Side-chain swaps in a nanobody designed against 1,2-phenylacetyl-CoA epoxidase subunit E

The surface covered by this nanobody is made of strands, adjoining loops and a helical stretch, with hydrophobic side chains lying among charged ones. It belongs to the FAD-binding FR-type domain of subunit E of Escherichia coli 1,2-phenylacetyl-CoA epoxidase. Nothing here is measured; all structures and effects on binding are computed.

Target sequence: TTFHSLTVAKVESETRDAVTITFAVPQPLQEAYRFRPGQHLTLKASFDGEELRRCYSICRSYLPGEISVAVKAIEGGRFSRYAREHIRQGMTLEVMVPQGHFGYQ

Starting nanobody: DVQLVESGGGSVQAGGSLRLSCAASGKTDSIILMGWFRQAPGKEREGVAAGDTETGRTYYADSVKGRFTVSLDNAENTVYLQMNSLKPEDTALYYCAALLHIFSVHLGPKDFDYWGQGTQVTVSS

Predicted complex (target, then binder):
């Protein structure tokens, strides 16, 4: 259960109801962030001094040194628009190495 | 979209109790936290209590621990705030809010995506 700070490389709309968030994976971490179909990334954040975690499904990566997750949006596109405007290239997030098995989290 | 509708505010004497409720409607399956914030005149909006919709874990500001209880009804997409032993300093406009993402290292009021219109709570001496 190892977390590393990863930088958001890009945020893309896949549909009106979903976005893809792509993280840059520095060369020293690339082996740790190799993944298999069906695995997830867990992100963590602090709320009121306490830790929150959420799992997101890994999307296929098109480039070495990148890993992407799909984020489901609210119908009508408000969350997707908000995500594109507020989750920006260059910000860092705390991301666990890929976890999970096919059909499990 | 998500819509949040608060109810239960009002006036009460110090030491009394009130129960707030907040019903969420719309596309609620993405909500991570539902919670309560408050704002007194001349003060910044502050967090009061929240519940994690997946785990049921609850969070409280130090000033309300032991007096306020937040609870979630998953079937009704409703969060409640039971406020006991009320004090004049609890007087504020209370807002229900919903968090839909954790794309920030430190989550605060700016990260909550949806807000209700607020319900007034007034506690007299």
């Amino acid at each position: 259960t190892t977390f590393h700070s990863l930088t958001v490389a890009k945020v893309e709309s896949e549909t009106r109801d979903a976005v893809t968030i792509t993280f840059a994976v520095p060369q020293p971490l690339q082996e740790a962030y190799r993944f298999r179909p069906g695995q997830h990334l867990t992100l963590k954040a602090s709320f009121d001094g306490e830790e929150l975690r959420r799992c997101y499904s890994i999307c296929r990566s098109y480039l070495p040194g990148e890993i992407s997750v799909a984020v489901k949006a609210i119908e009508g596109g408000r969350f997707s628009r908000y995500a594109r405007e507020h989750i920006r290239q260059g910000m860092t997030l705390e991301v666990m190495v890929p976890q999970g098995h096919f059909g499990y989290q | 979209d998500v819509q949040l509708v608060e109810s239960g505010g009002g006036s009460v004497q110090a030491g009394g109790s009130l129960r707030l409720s907040c019903a969420a409607s719309g596309k609620t399956d993405s909500i991570i936290l539902m919670g309560w914030f408050r704002q007194a005149p001349g003060k910044e909006r502050e967090g009061v209590a929240a519940g994690d919709t997946e785990t049921g874990r609850t969070y409280y500001a130090d000033s309300v621990k032991g007096r306020f209880t937040v609870s979630l009804d998953n079937a009704e997409n409703t969060v409640y705030l039971q406020m006991n032993s009320l004090k004049p300093e609890d007087t504020a406009l209370y807002y229900c809010a919903a968090l839909l993402h954790i794309f920030s290292v430190h989550l605060g009021p700016k990260d909550f995506d949806y807000w209700g219109q607020g319900t007034q709570v007034t506690v007299s001496s």

Numbering is sequential along each chain and follows no antibody scheme. Swaps fall in the binder's three binding loops, CDR1 to CDR3, and each trial is made on, and compared with, the template, meaning the best design so far.

Trial 1. Leucine in place of both Phe103 and Val105 probably impairs binding severely. In the template's CDR3, Phe103 sits among target Ile21, Leu43, Tyr56, Val71, Phe79 and Ile87, while Val105 makes a backbone-to-backbone hydrogen bond with target Ser46. The variant has no reliable modelled placement; leucine may be too small for the hydrophobic pocket around Phe103.

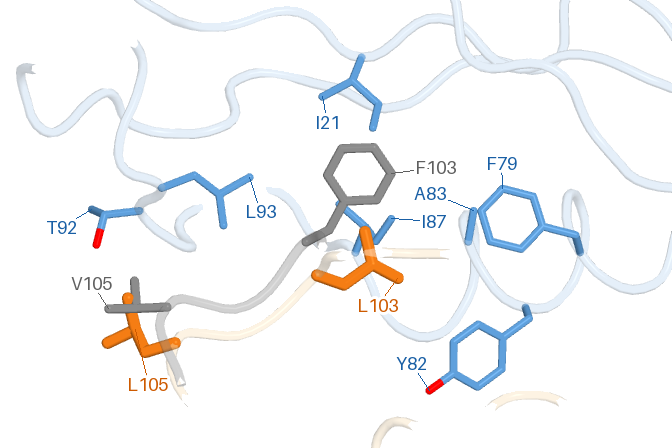
Leucine in place of Phe103 and Val105 near target Ile21, Phe79 and Leu93, with old side chains gray, new ones orange and target residues blue. These views use one predicted model apiece and draw its polar contacts as dashes; the text follows the consensus of the predictions, so the two can differ.

Trial 2. If leucine is put in place of both His101 and Phe103, binding is likely to be poorer. Leu101 keeps the histidine's contact with target Phe79, but Leu103 loses the pocket contacts and rests against target Tyr82. The vacated pocket is a plausible cause.

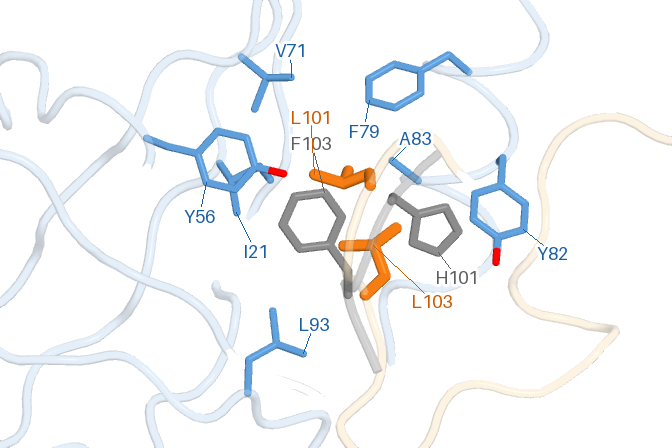
Leucine in place of His101 and Phe103, with target Tyr56, Phe79 and Tyr82.

Trial 3. With tyrosine in place of both Leu100 and Phe103, the binder is expected to bind much more weakly. Leu100 of CDR3 touches target Ile74 in the template, and the variant cannot be positioned with confidence. Burying a tyrosine hydroxyl in the largely nonpolar pocket may be costly, as may extra bulk at position 100.

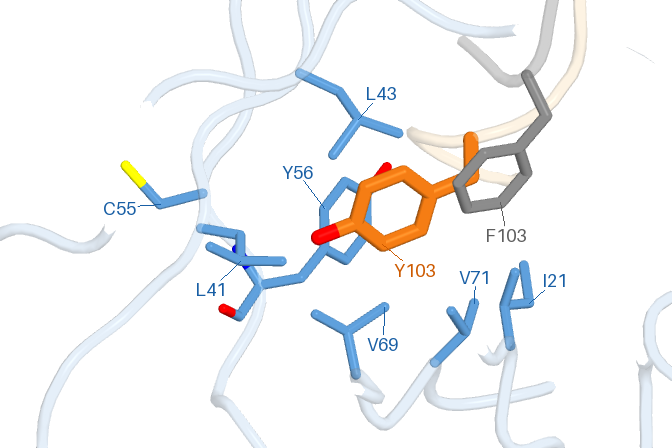
Tyrosine in place of Phe103, with target Ile21, Leu43 and Tyr56.

Trial 4. For tyrosine in place of Asp29 and phenylalanine in place of Leu107, predicted affinity goes down sharply. Asp29 in CDR1 has no lasting contact, whereas Leu107 in CDR3 lies against target Ala45 and Phe47 and pairs its backbone with target Ser46. No dependable complex emerges; a ring might crowd this strand pairing.

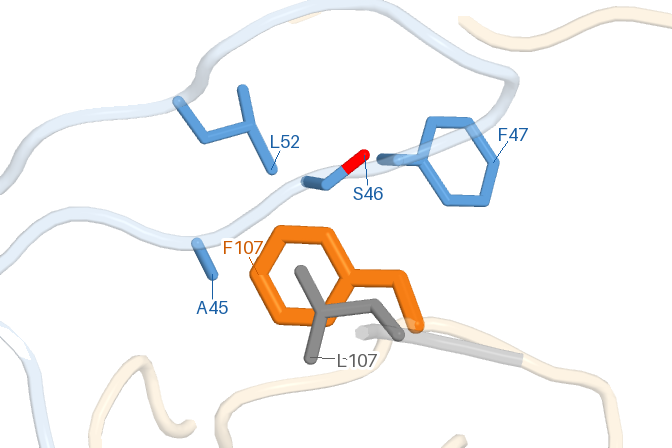
Phenylalanine in place of Leu107, with target Ala45, Ser46 and Phe47.

Trial 5. Lysine in place of Arg57, with arginine in place of Leu107, greatly weakens modelled binding. Arg57 in CDR2 forms a salt bridge with target Glu50, which lysine could in principle keep. A charge beside target Ala45 and Phe47 seems the harsher change, although the variant's contacts are uncertain.

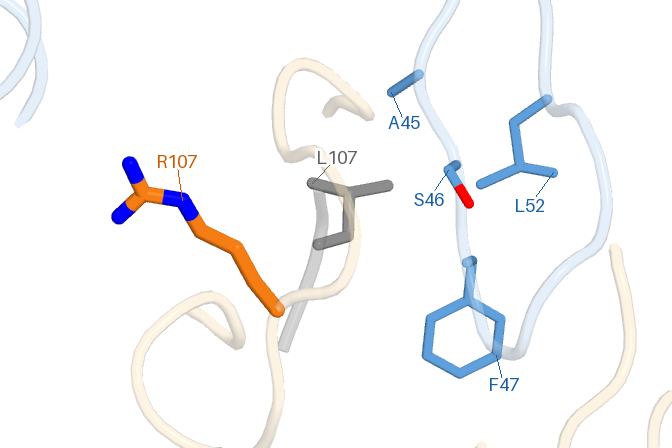
Arginine in place of Leu107, with target Ala45, Phe47 and Leu52.

Trial 6. With asparagine in place of His101 and leucine in place of Phe103, affinity is estimated to be far lower than the template's. Both original rings touch target Phe79, and the variant finds no convincing pose. The drop exceeds that in trial 2, suggesting that, alongside Leu103, a small polar residue serves position 101 less well than leucine.

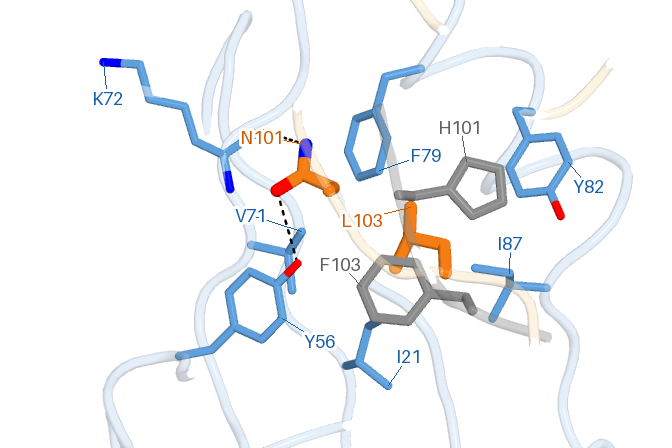
Asparagine in place of His101 and leucine in place of Phe103, with target Tyr56 and Phe79.

Trial 7. Serine in place of Asp52, with leucine in place of Phe112, probably impairs binding greatly. Binder Asp52 in CDR2 forms a salt bridge with target Arg54, and Phe112 in CDR3 leans on target Phe47. The swaps remove a charge and an aromatic ring; either loss could explain why no clear binding mode is predicted.

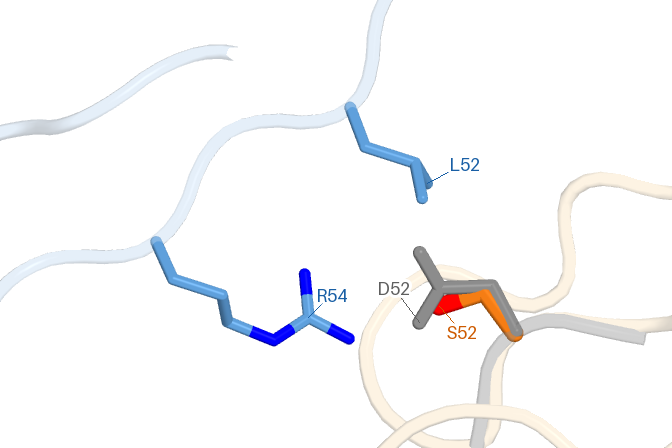
Serine in place of Asp52, with target Leu52 and Arg54.

Trial 8. If glutamine is put in place of Lys27 and isoleucine in place of Leu107, binding is likely to be better. Position 27 in CDR1 trades a salt bridge with target Glu75 for contact with target Ile74, and binder Asp29 gains a salt bridge with target Lys72. Ile107 retains the leucine's packing and backbone bond. The benefit could come from a resettled CDR1 or from isoleucine's preference for extended backbones. Both swaps enter the template.

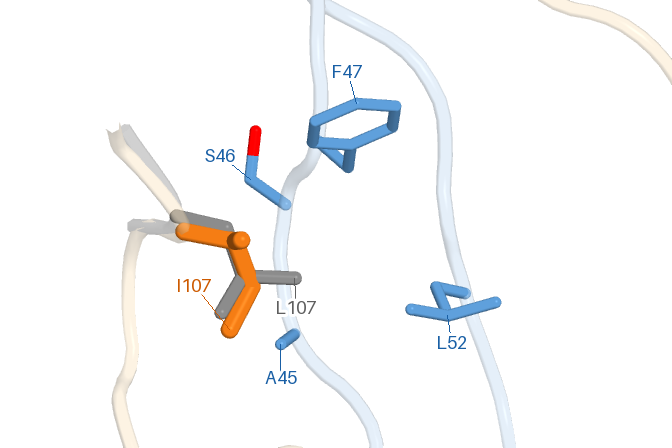
Isoleucine in place of Leu107, with target Ala45, Ser46 and Phe47.

Trial 9. With arginine in place of Ile32 and phenylalanine in place of Leu33, the binder is predicted to bind far more weakly. In the template's CDR1, Ile32 lies along target Arg54, and Leu33 meets target Phe47 and Leu52. The new contacts are unresolved, but charge repulsion and crowding are both plausible.

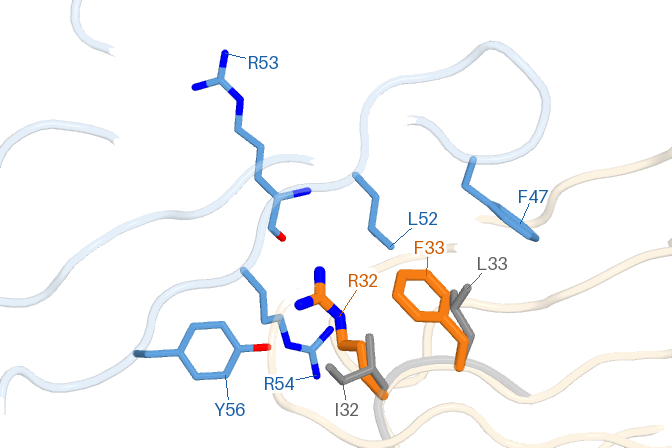
Arginine in place of Ile32 and phenylalanine in place of Leu33, with target Phe47, Leu52 and Arg54.

Trial 10. For histidine in place of Tyr59 and asparagine in place of Val105, predicted affinity stays about the same. His59 in CDR2 keeps the contact with target Phe47, reaches Glu50 and hydrogen-bonds to Asp48. Asn105 preserves the pairing with target Ser46 and bonds to the backbone of target Thr92. Salt bridges from binder Asp29 to target Lys72, and from binder Asp52 and Glu54 to target Arg54, disappear, perhaps offsetting the gains. The template is unchanged.

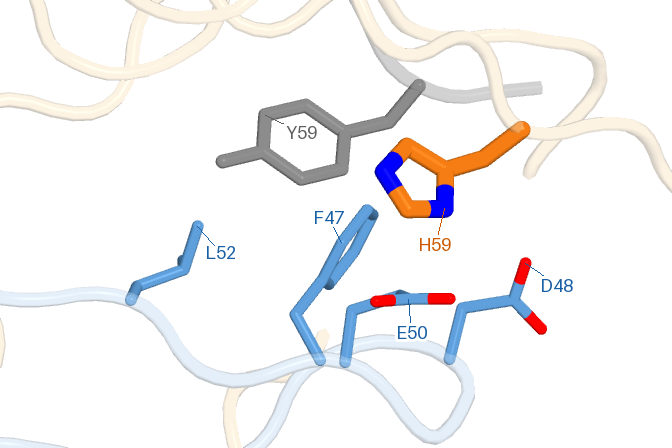
Histidine in place of Tyr59, with target Phe47, Asp48 and Glu50.

Trial 11. Phenylalanine in place of Leu33, with asparagine in place of Phe103, weakens computed binding drastically. The variant has no trustworthy pose. A small amide seems a poor substitute for a ring surrounded by target Ile21, Leu43, Val71 and Ile87, though Phe33, shared with trial 9, may also contribute.

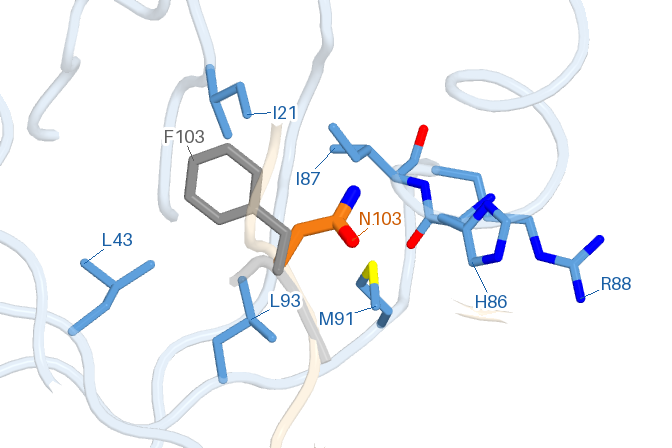
Asparagine in place of Phe103, with target Ile21, Leu43 and Ile87.

Trial 12. With histidine in place of Tyr59 and methionine in place of Asp113, affinity is estimated to be far higher than the template's. Asp113 in CDR3 touches only target Phe79, whereas Met113 spreads across Arg78, Phe79 and Tyr82 on the target helix. His59 again bonds to target Asp48, and the same salt bridges vanish as in trial 10. Also as there, the binder's Leu100 backbone bonds to target Arg54, and its His101 to target Tyr56. These parallels suggest that a flexible, nonpolar methionine suits the aromatic patch better than a carboxylate, although it is never tested alone. Both swaps enter the template.

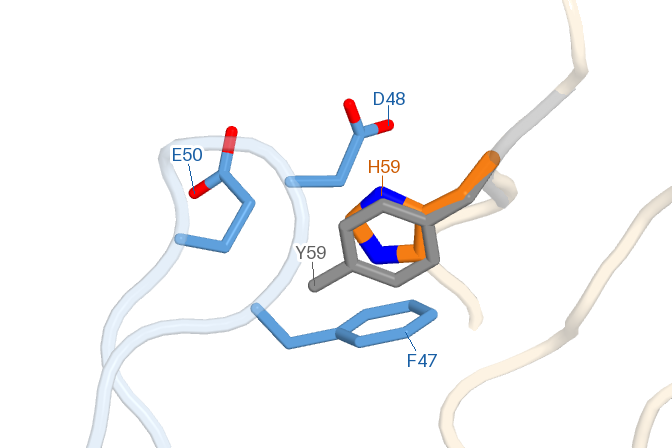
Histidine in place of Tyr59, beside target Phe47, Asp48 and Glu50.

Trial 13. Valine in place of Leu33, with leucine in place of Phe103, probably impairs binding heavily. Both swaps shrink hydrophobic side chains, one facing target Phe47 and Leu52 and the other filling the pocket. Looser packing is a reasonable inference, but the variant cannot be placed reliably.

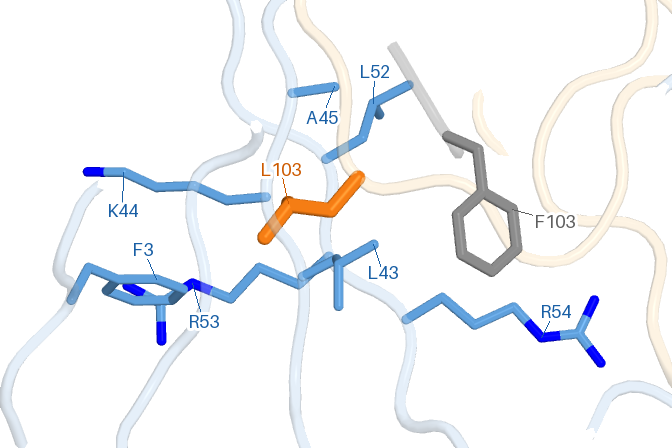
Leucine in place of Phe103, with target Leu43, Ala45 and Leu52.

Trial 14. If lysine is put in place of His59 and arginine in place of Tyr114, binding is likely to be much poorer. The histidine that bonds to target Asp48 is gone, and a positive charge replaces the CDR3 ring resting on target Arg78. Either change could be responsible, and the variant's position remains uncertain.

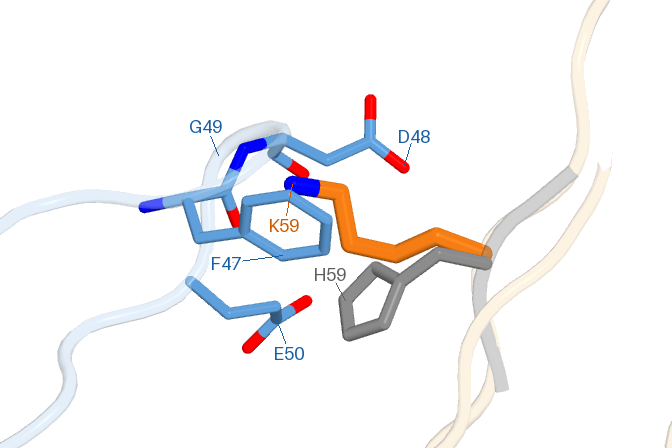
Lysine in place of His59, with target Phe47, Asp48 and Glu50.

Trial 15. With tryptophan in place of Ser30 and glutamine in place of His101, the binder is expected to bind much more weakly. Ser30 in CDR1 only grazes target Arg54; Trp30 bonds to it through the backbone and touches target Lys72. Gln101 keeps the contacts with target Tyr56 and Phe79 but loses the histidine's hydrogen bond to Arg54. Elsewhere, binder Ile32 parts from target Leu52, and binder His106 loses its bond to target Ser46. These mixed changes do not readily explain so large a drop.

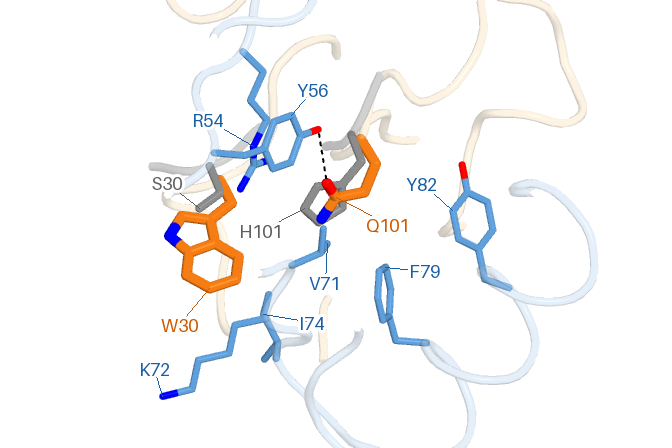
Tryptophan in place of Ser30 and glutamine in place of His101, with target Arg54, Tyr56 and Lys72.

Trial 16. For isoleucine in place of Phe103 and glycine in place of Ser104, predicted affinity falls steeply. Ile103 touches target Phe79, Tyr82 and Ile87 but none of the pocket's strand residues, and the hydrogen bonds from binder Leu100 to target Arg54 and binder His101 to target Tyr56 are lost. Position 104 makes little contact either way, though glycine may loosen CDR3.

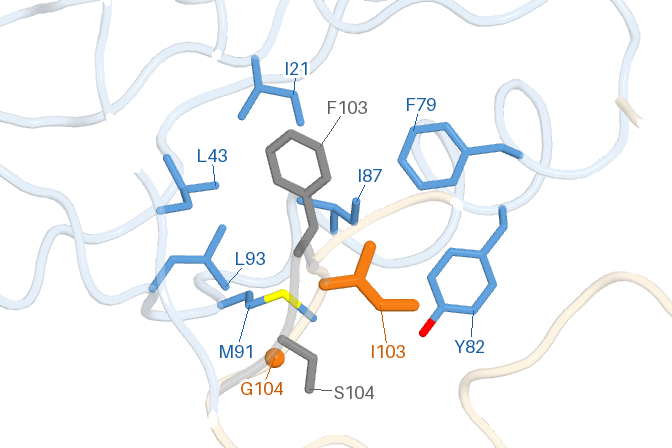
Isoleucine in place of Phe103 and glycine in place of Ser104, with target Phe79, Tyr82 and Ile87.

Trial 17. Tyrosine in place of Phe103, with methionine in place of Ser104, greatly weakens predicted binding. Ser104 merely brushes target Lys44, Ala45 and Leu93, and the variant yields no credible complex. As in trial 3, the pocket may reject a hydroxyl, but methionine's bulk could also interfere.

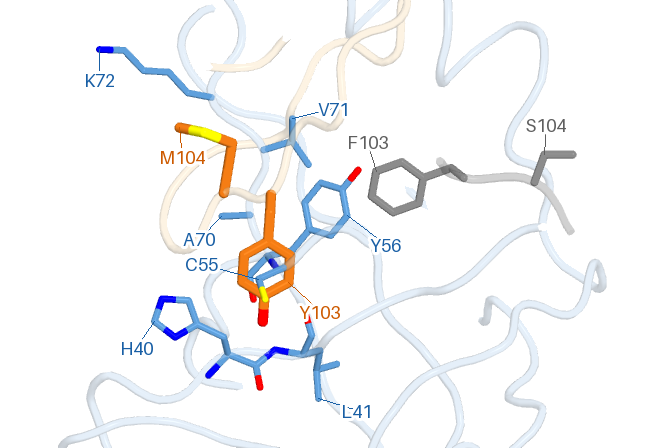
Tyrosine in place of Phe103 and methionine in place of Ser104, with target Tyr56 and Val71.

Trial 18. With lysine in place of Gln27 and valine in place of Leu100, affinity is estimated to be lower than the template's. Lys27 lies against target Ile74, which Gln27 now scarcely reaches, and Val100 keeps the backbone bond to target Arg54. However, binder Phe103 exchanges target Ile21 and Leu43 for Tyr82, and binder Arg57 loses its salt bridge with target Glu50, so the harm may be indirect.

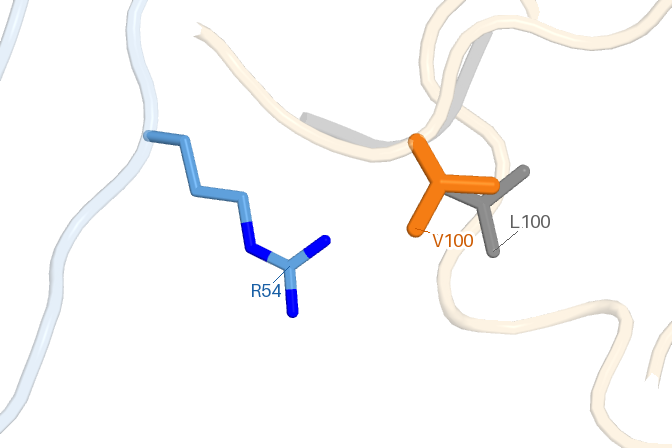
Valine in place of Leu100, with target Arg54.

The best design overall is that of trial 12, which carries Gln27, His59, Ile107 and Met113. Its interface is modelled with confidence, and it is predicted to bind far better than the starting nanobody.

Final sequence: DVQLVESGGGSVQAGGSLRLSCAASGQTDSIILMGWFRQAPGKEREGVAAGDTETGRTHYADSVKGRFTVSLDNAENTVYLQMNSLKPEDTALYYCAALLHIFSVHIGPKDFMYWGQGTQVTVSS

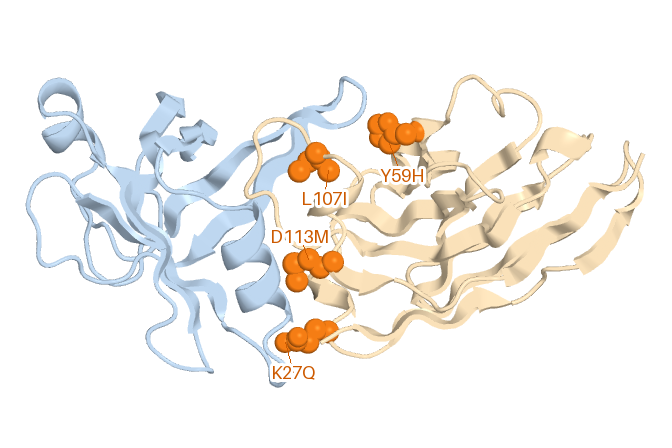
The final complex, with the target pale blue, the binder pale orange and side chains that differ from the start as orange spheres.

The predictions favor a binder that works mainly through CDR3. Phenylalanine at position 103 fills the hydrophobic pocket between the target's strands and helix, with binder His101 bonding to target Arg54 and Tyr56 and binder Ile102 lying across the strands. Every variant with a smaller or more polar residue at 103 fares worse, although each carries a second swap. Binder positions 105 and 107 should keep their backbone pairing with target Ser46, with isoleucine or leucine at 107 rather than a ring or a charge.

Around this core, the predictions favor methionine at 113 and tyrosine at 114 against the target helix, histidine at 59 beside target Asp48, and binder Leu33 and Phe112 on target Phe47. Changes to avoid, on the evidence of paired swaps, include resizing Leu33 and adding positive charge opposite target Arg54 or Arg78. Several starting salt bridges appear expendable when packing and hydrogen bonding improve elsewhere.